A glutamate on one helix of the target meets the antibody with its charge paired to arginine, right beside a hydrophobic patch. The target is a plasmid stabilization system protein from the Microgenomates group, and the binder is an antibody Fv.

Target: MDIELSSNFLKKAKRLSKEEKVLLSDRIEIFRDNVNDSRLKIHPLTGKLKGLLSFSLNYSKRVTFVYLEKEKVLFIDVGSHDQVYK

Starting design: VH: QVQLQESGPGLVKPSETLSLTCTVSGFSRFFQIYHWVRQAPGKGLEWLGVIIPLLTTYYNTPFTSRLTISVDTSKNQFSLKLSSVTAADTAVYYCARERLLTLDHWGQGTLVTVSS VL: EIVLTQSPDFQSVTPKEKVTITCRASQSTKNYLHWYQQKPDQSPKLLIKHASQADSGIPSRFSGSGSGTDFTLTINSLEAEDAATYYCQQNKDDIFTFGQGTKLEIK

Modelled complex:
């Protein structure tokens, strides 16, 4: 799985706590190895974010992404559930 | 599977810059956490620093003025440069990966000797 | 900086004996304390993570305990291949530190 990062995602990721950055690293490894891993809790978004997907960072925060190709994704945002859903 | 391999000159002259690379199989240029650790002959492990590509770099306090850790995503490598070396910098240098706060994969180590 | 002090520095041990190694931190590390094994001429290998969780593939004779400032690595029935140097390591903050090491040799 190839991963690209948006400038917005990078800006948000730099502001994560140390523990959240470590967890983000772990979740990205899981995502690359097996996108169907249940720990990711992937689901599609609705409303104005329709067409995007998200995976779980922890119980409070998620990463939003979209497929560019079958084996290539773009990470768009990371933040609390309320901040990434509308 | 992540595998790490250190490479670089085994001999460096005093006052010069020690330069090493770590080649990583299964390299992720994003958010993988990489460390350098060294071990002087017959001594314990000494942490040098960490890089999270695109996010941050931290150095152990004694090395902040002499140490640079960087990444080259096009070559699946990260590197160490330690300037103004002395005999005290003679050590085996390891690169390692961190996952969930632990160093779970280590390179084989490479001995660097600082001698005239 | 959190200083880690291991005890003993060195121990000569007999196979099948129980071995206990301690690590004391100058400040609380909570459970951000980990143990590594380094056999002669080899790279360090992760044994115990987060004070008490054995890493994958680690023999059940190895166990870890403790929290805060006082930690213990136990080898319940020592085997000859356990002759190595053992290090504790902490990373509660951004800075990693290692204990000075404990060398185990076989009698």
């Amino acid at each position: 799985m190839d991963i690209e990062l948006s400038s917005n995602f990078l800006k948000k990721a730099k502001r994560l706590s140390k523990e959240e950055k470590v967890l983000l690293s772990d979740r990205i490894e899981i995502f690359r190895d097996n996108v169907n891993d249940s720990r990711l809790k992937i689901h599609p978004l609705t409303g104005k974010l329709k067409g995007l997907l998200s995976f779980s960072l922890n119980y409070s925060k998620r990463v939003t992404f979209v497929y560019l190709e079958k084996e290539k994704v773009l990470f768009i945002d990371v933040g609390s559930h309320d901040q990434v859903y509308k | 599977q992540v595998q790490l391999q250190e490479s670089g000159p085994g001999l460096v002259k005093p006052s010069e810059t020690l330069s090493l690379t770590c080649t990583v199989s299964g390299f992720s240029r994003f958010f993988q956490i990489y460390h350098w650790v060294r071990q002087a002959p017959g001594k314990g492990l000494e942490w040098l620093g960490v890089i999270i590509p695109l996010l941050t770099t931290y150095y152990n306090t004694p090395f902040t003025s002499r140490l640079t850790i960087s990444v080259d995503t096009s070559k699946n490598q990260f590197s160490l440069k330690l300037s103004s070396v002395t005999a005290a910098d003679t050590a085996v240098y390891y690169c390692a990966r961190e996952r969930l706060l632990t160093l779970d994969h280590w390179g084989q180590g490479t001995l660097v000797t600082v001698s005239s | 900086e959190i200083v880690l002090t291991q005890s003993p520095d060195f121990q000569s041990v007999t196979p099948k004996e129980k071995v206990t190694i301690t690590c004391r931190a100058s400040q609380s590390t909570k459970n951000y304390l980990h143990w590594y094994q380094q056999k002669p001429d080899q790279s360090p290998k992760l044994l115990i993570k987060h004070a008490s969780q054995a890493d994958s593939g680690i023999p059940s004779r190895f166990s870890g305990s403790g929290s805060g400032t006082d930690f213990t690595l136990t080898i319940n029935s020592l085997e000859a291949e356990d002759a190595a140097t053992y290090y504790c390591q902490q990373n509660k903050d951004d800075i990693f530190t290692f204990g000075q090491g404990t060398k185990l040799e076989i009698k």

Every structure and outcome here is a computed prediction about the interface, and none is measured. Numbering runs sequentially along each chain; binder residues are marked VH or VL, and unmarked residues are the target's.

That glutamate is Glu29, initially paired with VH Arg97 and VH Arg99. The patch includes Leu5, Phe9 and Ile28, while VL sits by Lys18 and Glu19.

VH Tyr34 has no steady target contact, and VL Asp94 only grazes Lys18. With VH Tyr34Trp and VL Asp94Glu, is predicted binding tightened or loosened?

Result: Tightened, by the look of it, and this design becomes the running best. VL Glu94 rests against Lys18, while VH Trp34 still makes no steady contact. The longer acid may reach the lysine more easily, though neither replacement is tested alone.

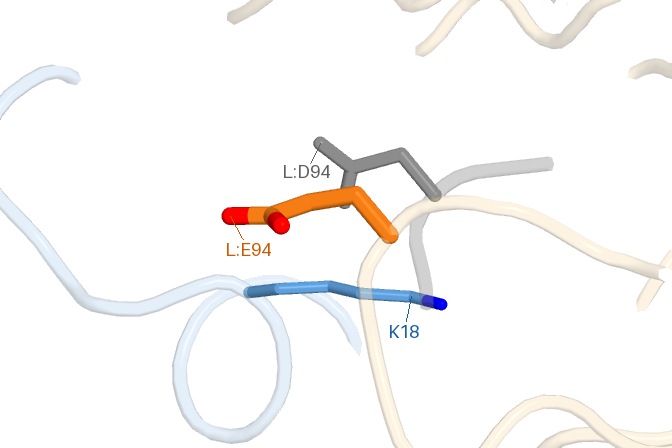
VL Asp94Glu is shown by Lys18, with the old side chain gray, the new one orange and the target's residues blue. In every panel, a dashed line is a polar contact in that particular model; the text goes by what most predictions agree on, which may be fewer bonds.

VH Leu54 lies against Leu10, and VH Leu100 against Asp26. Suppose VH Leu54Val and VH Leu100Ile were present. Would this be a poorer binder?

Result: Yes, a far poorer one is predicted, with no reliable bound arrangement. Both new side chains branch near the backbone, so shape may matter even when hydrophobicity is kept.

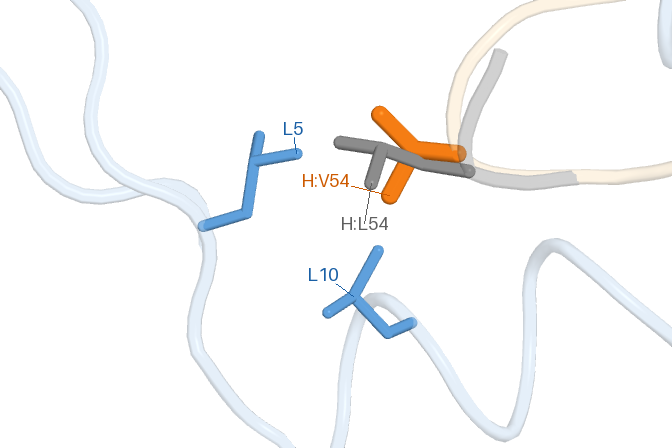
VH Leu54Val is shown with Leu5 and Leu10.

VH Arg29 touches Arg32, and VH Phe30 covers Ile3, Leu5 and Arg32. If our budget covers only improvements, does VH Arg29Ile with VH Phe30Thr qualify?

Result: It doesn't; predicted binding drops sharply, and the antibody cannot be placed with confidence. Small, polar threonine probably covers hydrophobic surface less well than a ring.

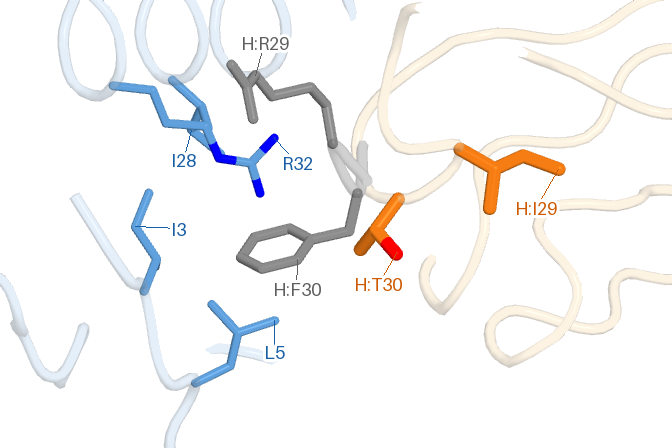
VH Phe30Thr and VH Arg29Ile appear with Ile3, Leu5, Ile28 and Arg32.

VH Leu55 contacts Ala13 and Lys21, and VH Leu100 contacts Asp26. Are VH Leu55Ala and VH Leu100Tyr likely to make the binder stickier?

Result: No, it is expected to be much less sticky. No dependable complex emerges; alanine may leave a gap, or tyrosine may fit poorly.

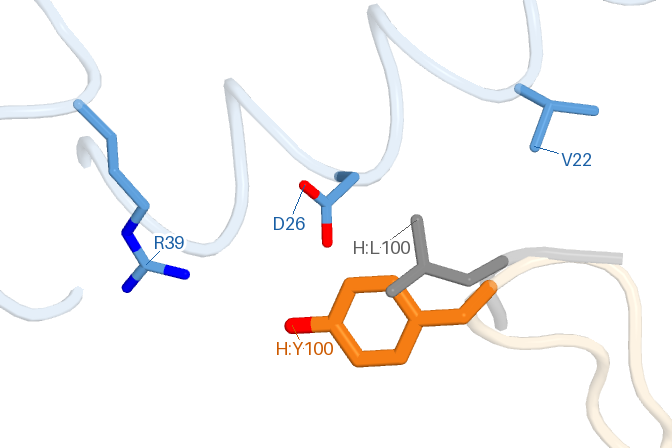
VH Leu100Tyr is laid onto the earlier design's pose, near Val22, Asp26 and Arg39.

VH Phe31 nestles among Leu5, Phe9, Leu10 and Ile28, its backbone hydrogen-bonded to Ser25. VH Arg29 meets Arg32, as does VH Phe30, which also covers Ile3 and Leu5. Do VH Arg29Tyr, VH Phe30Leu and VH Phe31Trp tighten or loosen binding?

Result: They loosen it greatly in the prediction, leaving the contacts uncertain. Reshaping these adjacent side chains together may spoil the loop's fit to the patch.

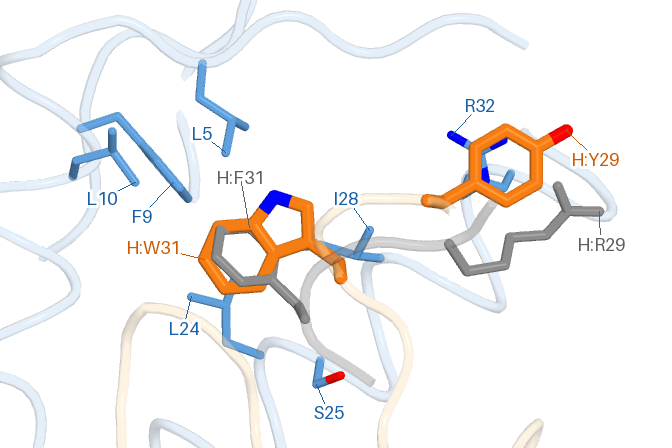
VH Phe31Trp and VH Arg29Tyr appear with Leu5, Phe9, Ile28 and Arg32.

Return to VH Leu55, on Ala13 and Lys21, and VH Leu100, on Asp26. Would VH Leu55Phe and VH Leu100Gln make a poorer binder?

Result: Yes, a much poorer one as modelled, without a trustworthy pose. Glutamine could in principle hydrogen-bond to aspartate, but leucine's shape may count for more at either position.

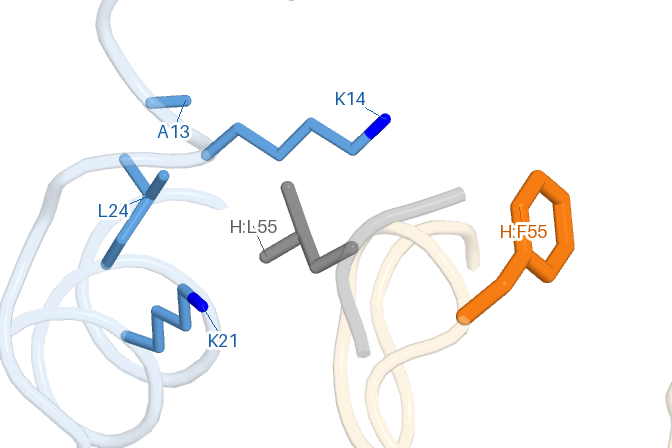
VH Leu55Phe is shown with Ala13, Lys14, Lys21 and Leu24.

VH Phe30 covers Ile3, Leu5 and Arg32, VH Gln32 brushes Ser25 and Glu29, and the VL Asp93 backbone hydrogen-bonds to Lys18. Do VH Phe30Thr, VH Gln32Arg and VL Asp93Ser earn a place in our budget?

Result: They don't; computed binding falls steeply, and no clear placement is found. Losing the ring is again a suspect, as is removing negative charge near a lysine.

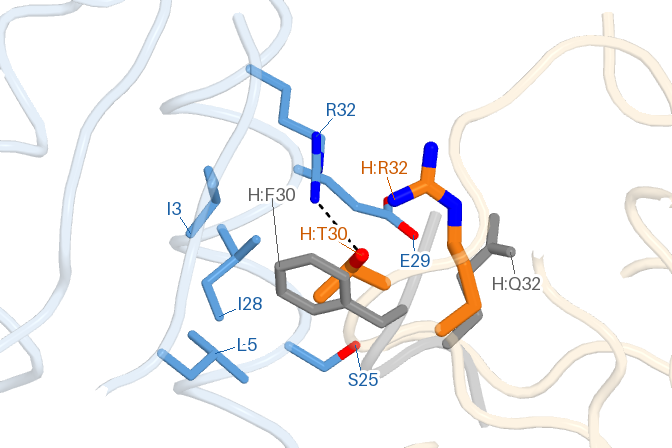
VH Phe30Thr and VH Gln32Arg appear with Ile3, Leu5, Ser25, Glu29 and Arg32.

VH Arg99 forms salt bridges with Asp26 and Glu29, VH Leu100 touches Asp26, and VH Leu55 touches Ala13 and Lys21. Are VH Leu55Val, VH Arg99His and VH Leu100Tyr likely to add stickiness?

Result: No, the design is predicted to be far less sticky, its pose unresolved. Histidine, shorter and mostly neutral, probably cannot maintain those bridges, although the leucine replacements may also hurt.

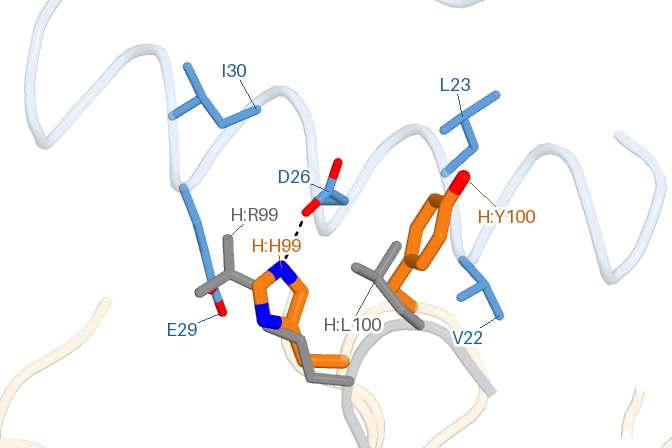
VH Leu100Tyr and VH Arg99His appear with Val22, Asp26 and Glu29.

VH Ile52, VH Glu98 and VL Phe96 merely skim Lys21, Val22 and Lys18, respectively. With VH Ile52Tyr, VH Glu98Arg and VL Phe96Asp, is binding tightened or loosened?

Result: Much loosened, by the look of the prediction, which yields no convincing complex. Such faint original contacts do not explain the loss.

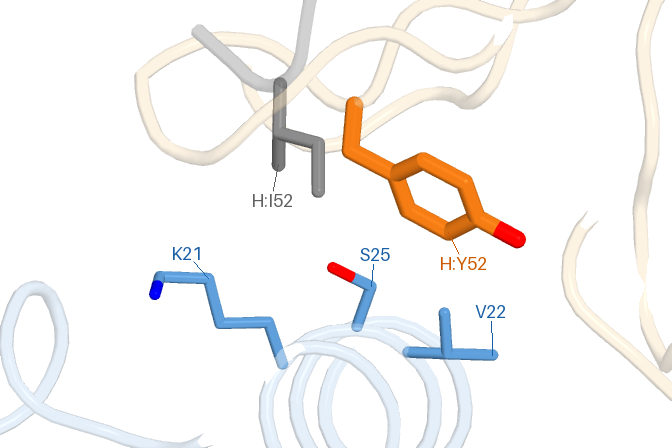
VH Ile52Tyr is shown with Lys21, Val22 and Ser25.

In the running best, VH Arg29 leans on Arg32, VH Arg97 just reaches Glu29, and VH Leu100 meets Asp26. Suppose we have VH Arg29Lys, VH Arg97Thr and VH Leu100Gly. Is the binder poorer?

Result: Yes, it is computed to be far poorer, with no settled pose. Glycine may slacken the loop, and threonine removes positive charge near an acid.

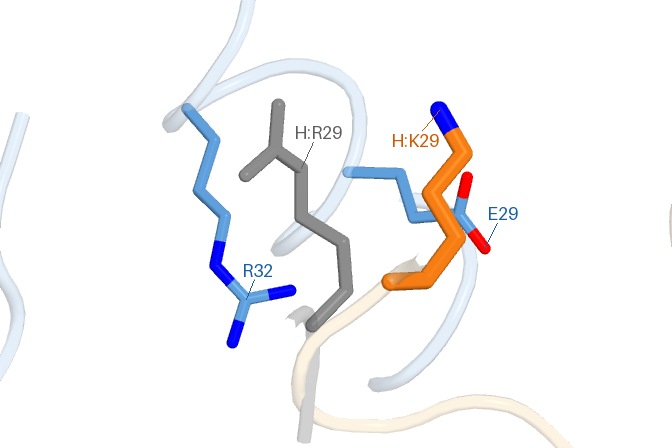
VH Arg29Lys is laid onto the earlier design's pose, beside Glu29 and Arg32.

VH Phe31 occupies the hydrophobic patch, and VH Leu55 adjoins Ala13 and Lys21. Paying only for better binding, would we buy VH Phe31Trp with VH Leu55Ala?

Result: We wouldn't; predicted binding goes far down, and the new contacts cannot be trusted. Tryptophan may be too bulky, alanine too small, or both.

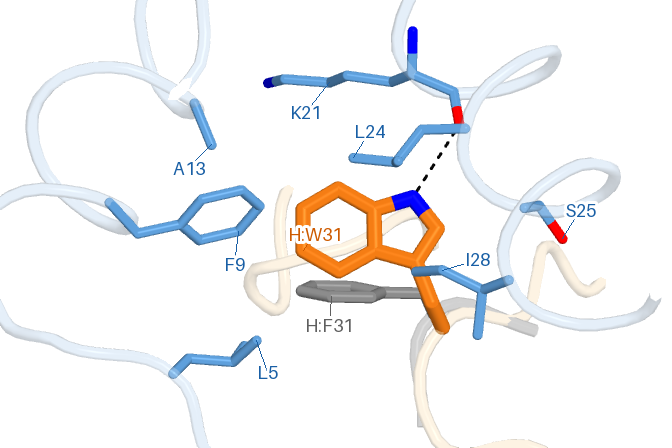
VH Phe31Trp is shown with Leu5, Phe9, Leu24 and Ile28.

Near VH Phe31 on that patch, VH Ile33 presses against Val22 and Ser25. Are VH Phe31Asn and VH Ile33Pro likely to make the antibody stickier?

Result: No, much less sticky as modelled, and without a reliable placement. A polar amide probably suits this oily surface badly, and proline may distort the loop.

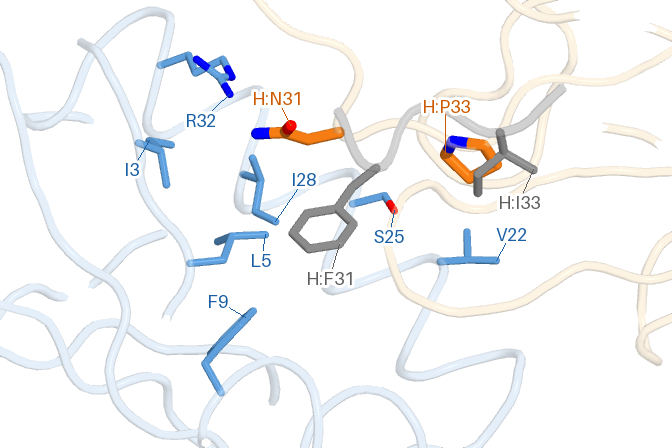
VH Phe31Asn and VH Ile33Pro appear with Leu5, Phe9, Val22, Ser25 and Ile28.

VH Thr56 hardly reaches Lys21, and VH Leu101 sits against Val22. With VH Thr56Glu and VH Leu101Tyr, does binding tighten or loosen?

Result: It is predicted to tighten, and both replacements join the running best. VH Glu56 lies along Lys21 and forms a salt bridge with it. VH Tyr101 contacts Val22 and Glu19 and hydrogen-bonds to the Glu19 backbone. Together these gains seem to outweigh a lost salt bridge between VH Arg99 and Glu29.

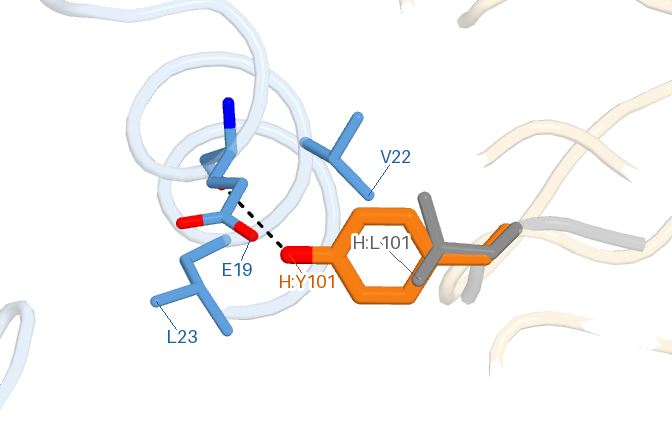
VH Leu101Tyr is shown with Glu19, Val22 and Leu23.

VH Phe31 still fills the patch, VH Leu54 touches Leu10, and VH Tyr58 has no lasting target contact. Would VH Phe31Leu, VH Leu54Pro and VH Tyr58Asn give a poorer binder?

Result: Yes, a far poorer one is expected, with no credible pose. The contacts cannot tell us why; even a residue away from the target might support a binding loop.

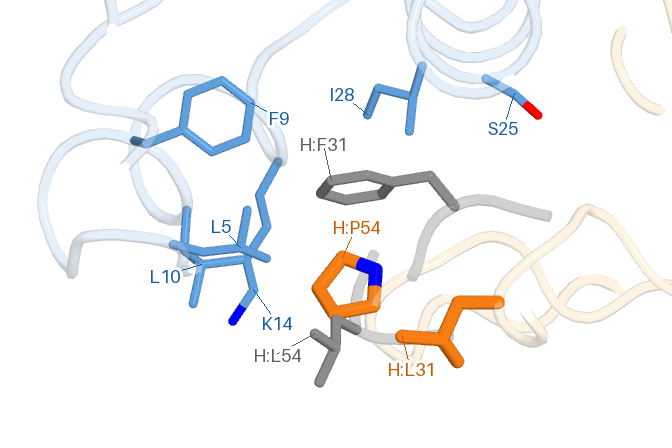
VH Phe31Leu and VH Leu54Pro are laid onto the earlier design's pose, with Leu5, Phe9, Leu10 and Ile28.

VH Leu100 rests on Asp26, and the VL Asn91 backbone hydrogen-bonds to Lys18. Does VH Leu100Tyr with VL Asn91Tyr qualify for our budget?

Result: It doesn't; modelled binding falls a long way. VH Tyr100 only grazes Val22, and VL Tyr91 only grazes Lys18. New packing elsewhere, VH Phe31 with Leu24 and VH Ile52 with Lys18 and Lys21, apparently cannot repay the lost contacts.

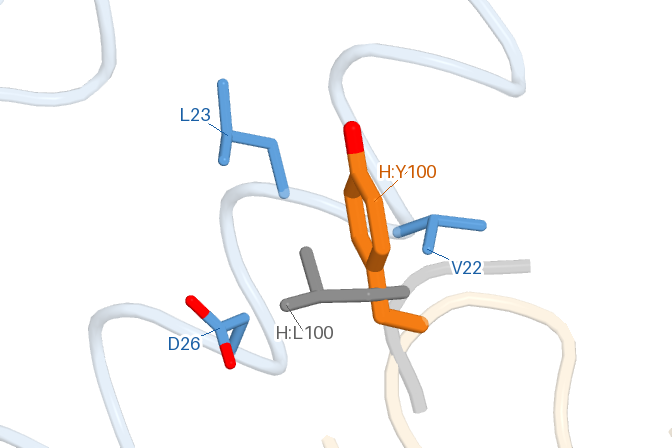
VH Leu100Tyr is shown with Val22, Leu23 and Asp26.

VH Arg29 now just brushes Ile3, VH Phe31 sits in the patch, and VH Leu54 meets Leu10. Are VH Arg29Val, VH Phe31Leu and VH Leu54Pro likely to make the binder stickier?

Result: Yes, far stickier by prediction, and this becomes the running best. VH Leu31 contacts Leu5 and Ile28, VH Pro54 contacts Leu5, and VH Val29 has no steady target partner. VH Gln32 trades its hydrogen bond with Glu29 for bonds to the side chain and backbone of Ser25. VH Ile52 settles against Lys21, while VH Leu55 leaves Lys14.

The loops may have reseated together. The same leucine and proline fare badly when accompanied by VH Tyr58Asn, so keeping VH Tyr58, gaining VH Val29, or both seems to make the difference.

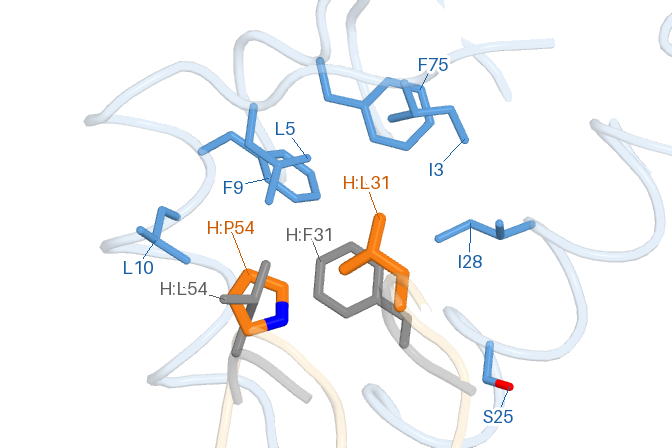
VH Phe31Leu and VH Leu54Pro appear with Leu5, Phe9, Leu10, Ser25 and Ile28.

This design is the best overall and is predicted to bind far better than the start. It carries VH Arg29Val, VH Phe31Leu, VH Tyr34Trp, VH Leu54Pro, VH Thr56Glu, VH Leu101Tyr and VL Asp94Glu.

Final design: VH: QVQLQESGPGLVKPSETLSLTCTVSGFSVFLQIWHWVRQAPGKGLEWLGVIIPPLETYYNTPFTSRLTISVDTSKNQFSLKLSSVTAADTAVYYCARERLYTLDHWGQGTLVTVSS VL: EIVLTQSPDFQSVTPKEKVTITCRASQSTKNYLHWYQQKPDQSPKLLIKHASQADSGIPSRFSGSGSGTDFTLTINSLEAEDAATYYCQQNKDEIFTFGQGTKLEIK

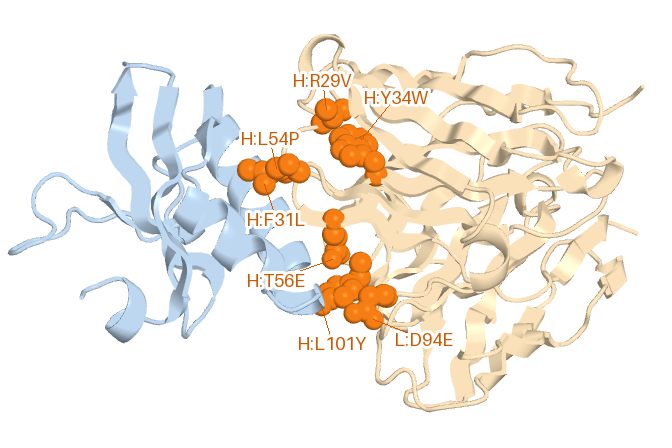
The final complex shows the target in pale blue and the binder in pale orange, with side chains that differ from the start as orange spheres.

What, then, does this target want? The predictions favor hydrophobic cover for Ile3, Leu5 and Ile28, supplied by VH Phe30, VH Leu31 and VH Pro54 in the company of VH Val29 and VH Tyr58. They favor aliphatic side chains at VH Ile33, VH Leu55 and VH Leu100, against Val22, Ala13 and Asp26 respectively, with room for a ring at VH Tyr101, which ends up against Lys18 and Val22.

Around this packing they favor complementary polar groups: VH Arg97 for Glu29, VH Arg99 for Asp26 and Glu29 (both bridged in the final complex, despite nearby Arg39), and VH Glu56 for Lys21. VH Gln32 hydrogen-bonds to Ser25, and the backbones of VL Asn91 and VL Asp93 hold Lys18.

They disfavor designs that replace VH Phe30, VH Leu55 or VH Leu100, remove VH Arg97 or VH Arg99, or put tryptophan or asparagine at VH position 31. Every replacement comes with others, so these preferences are surest for the combinations tried.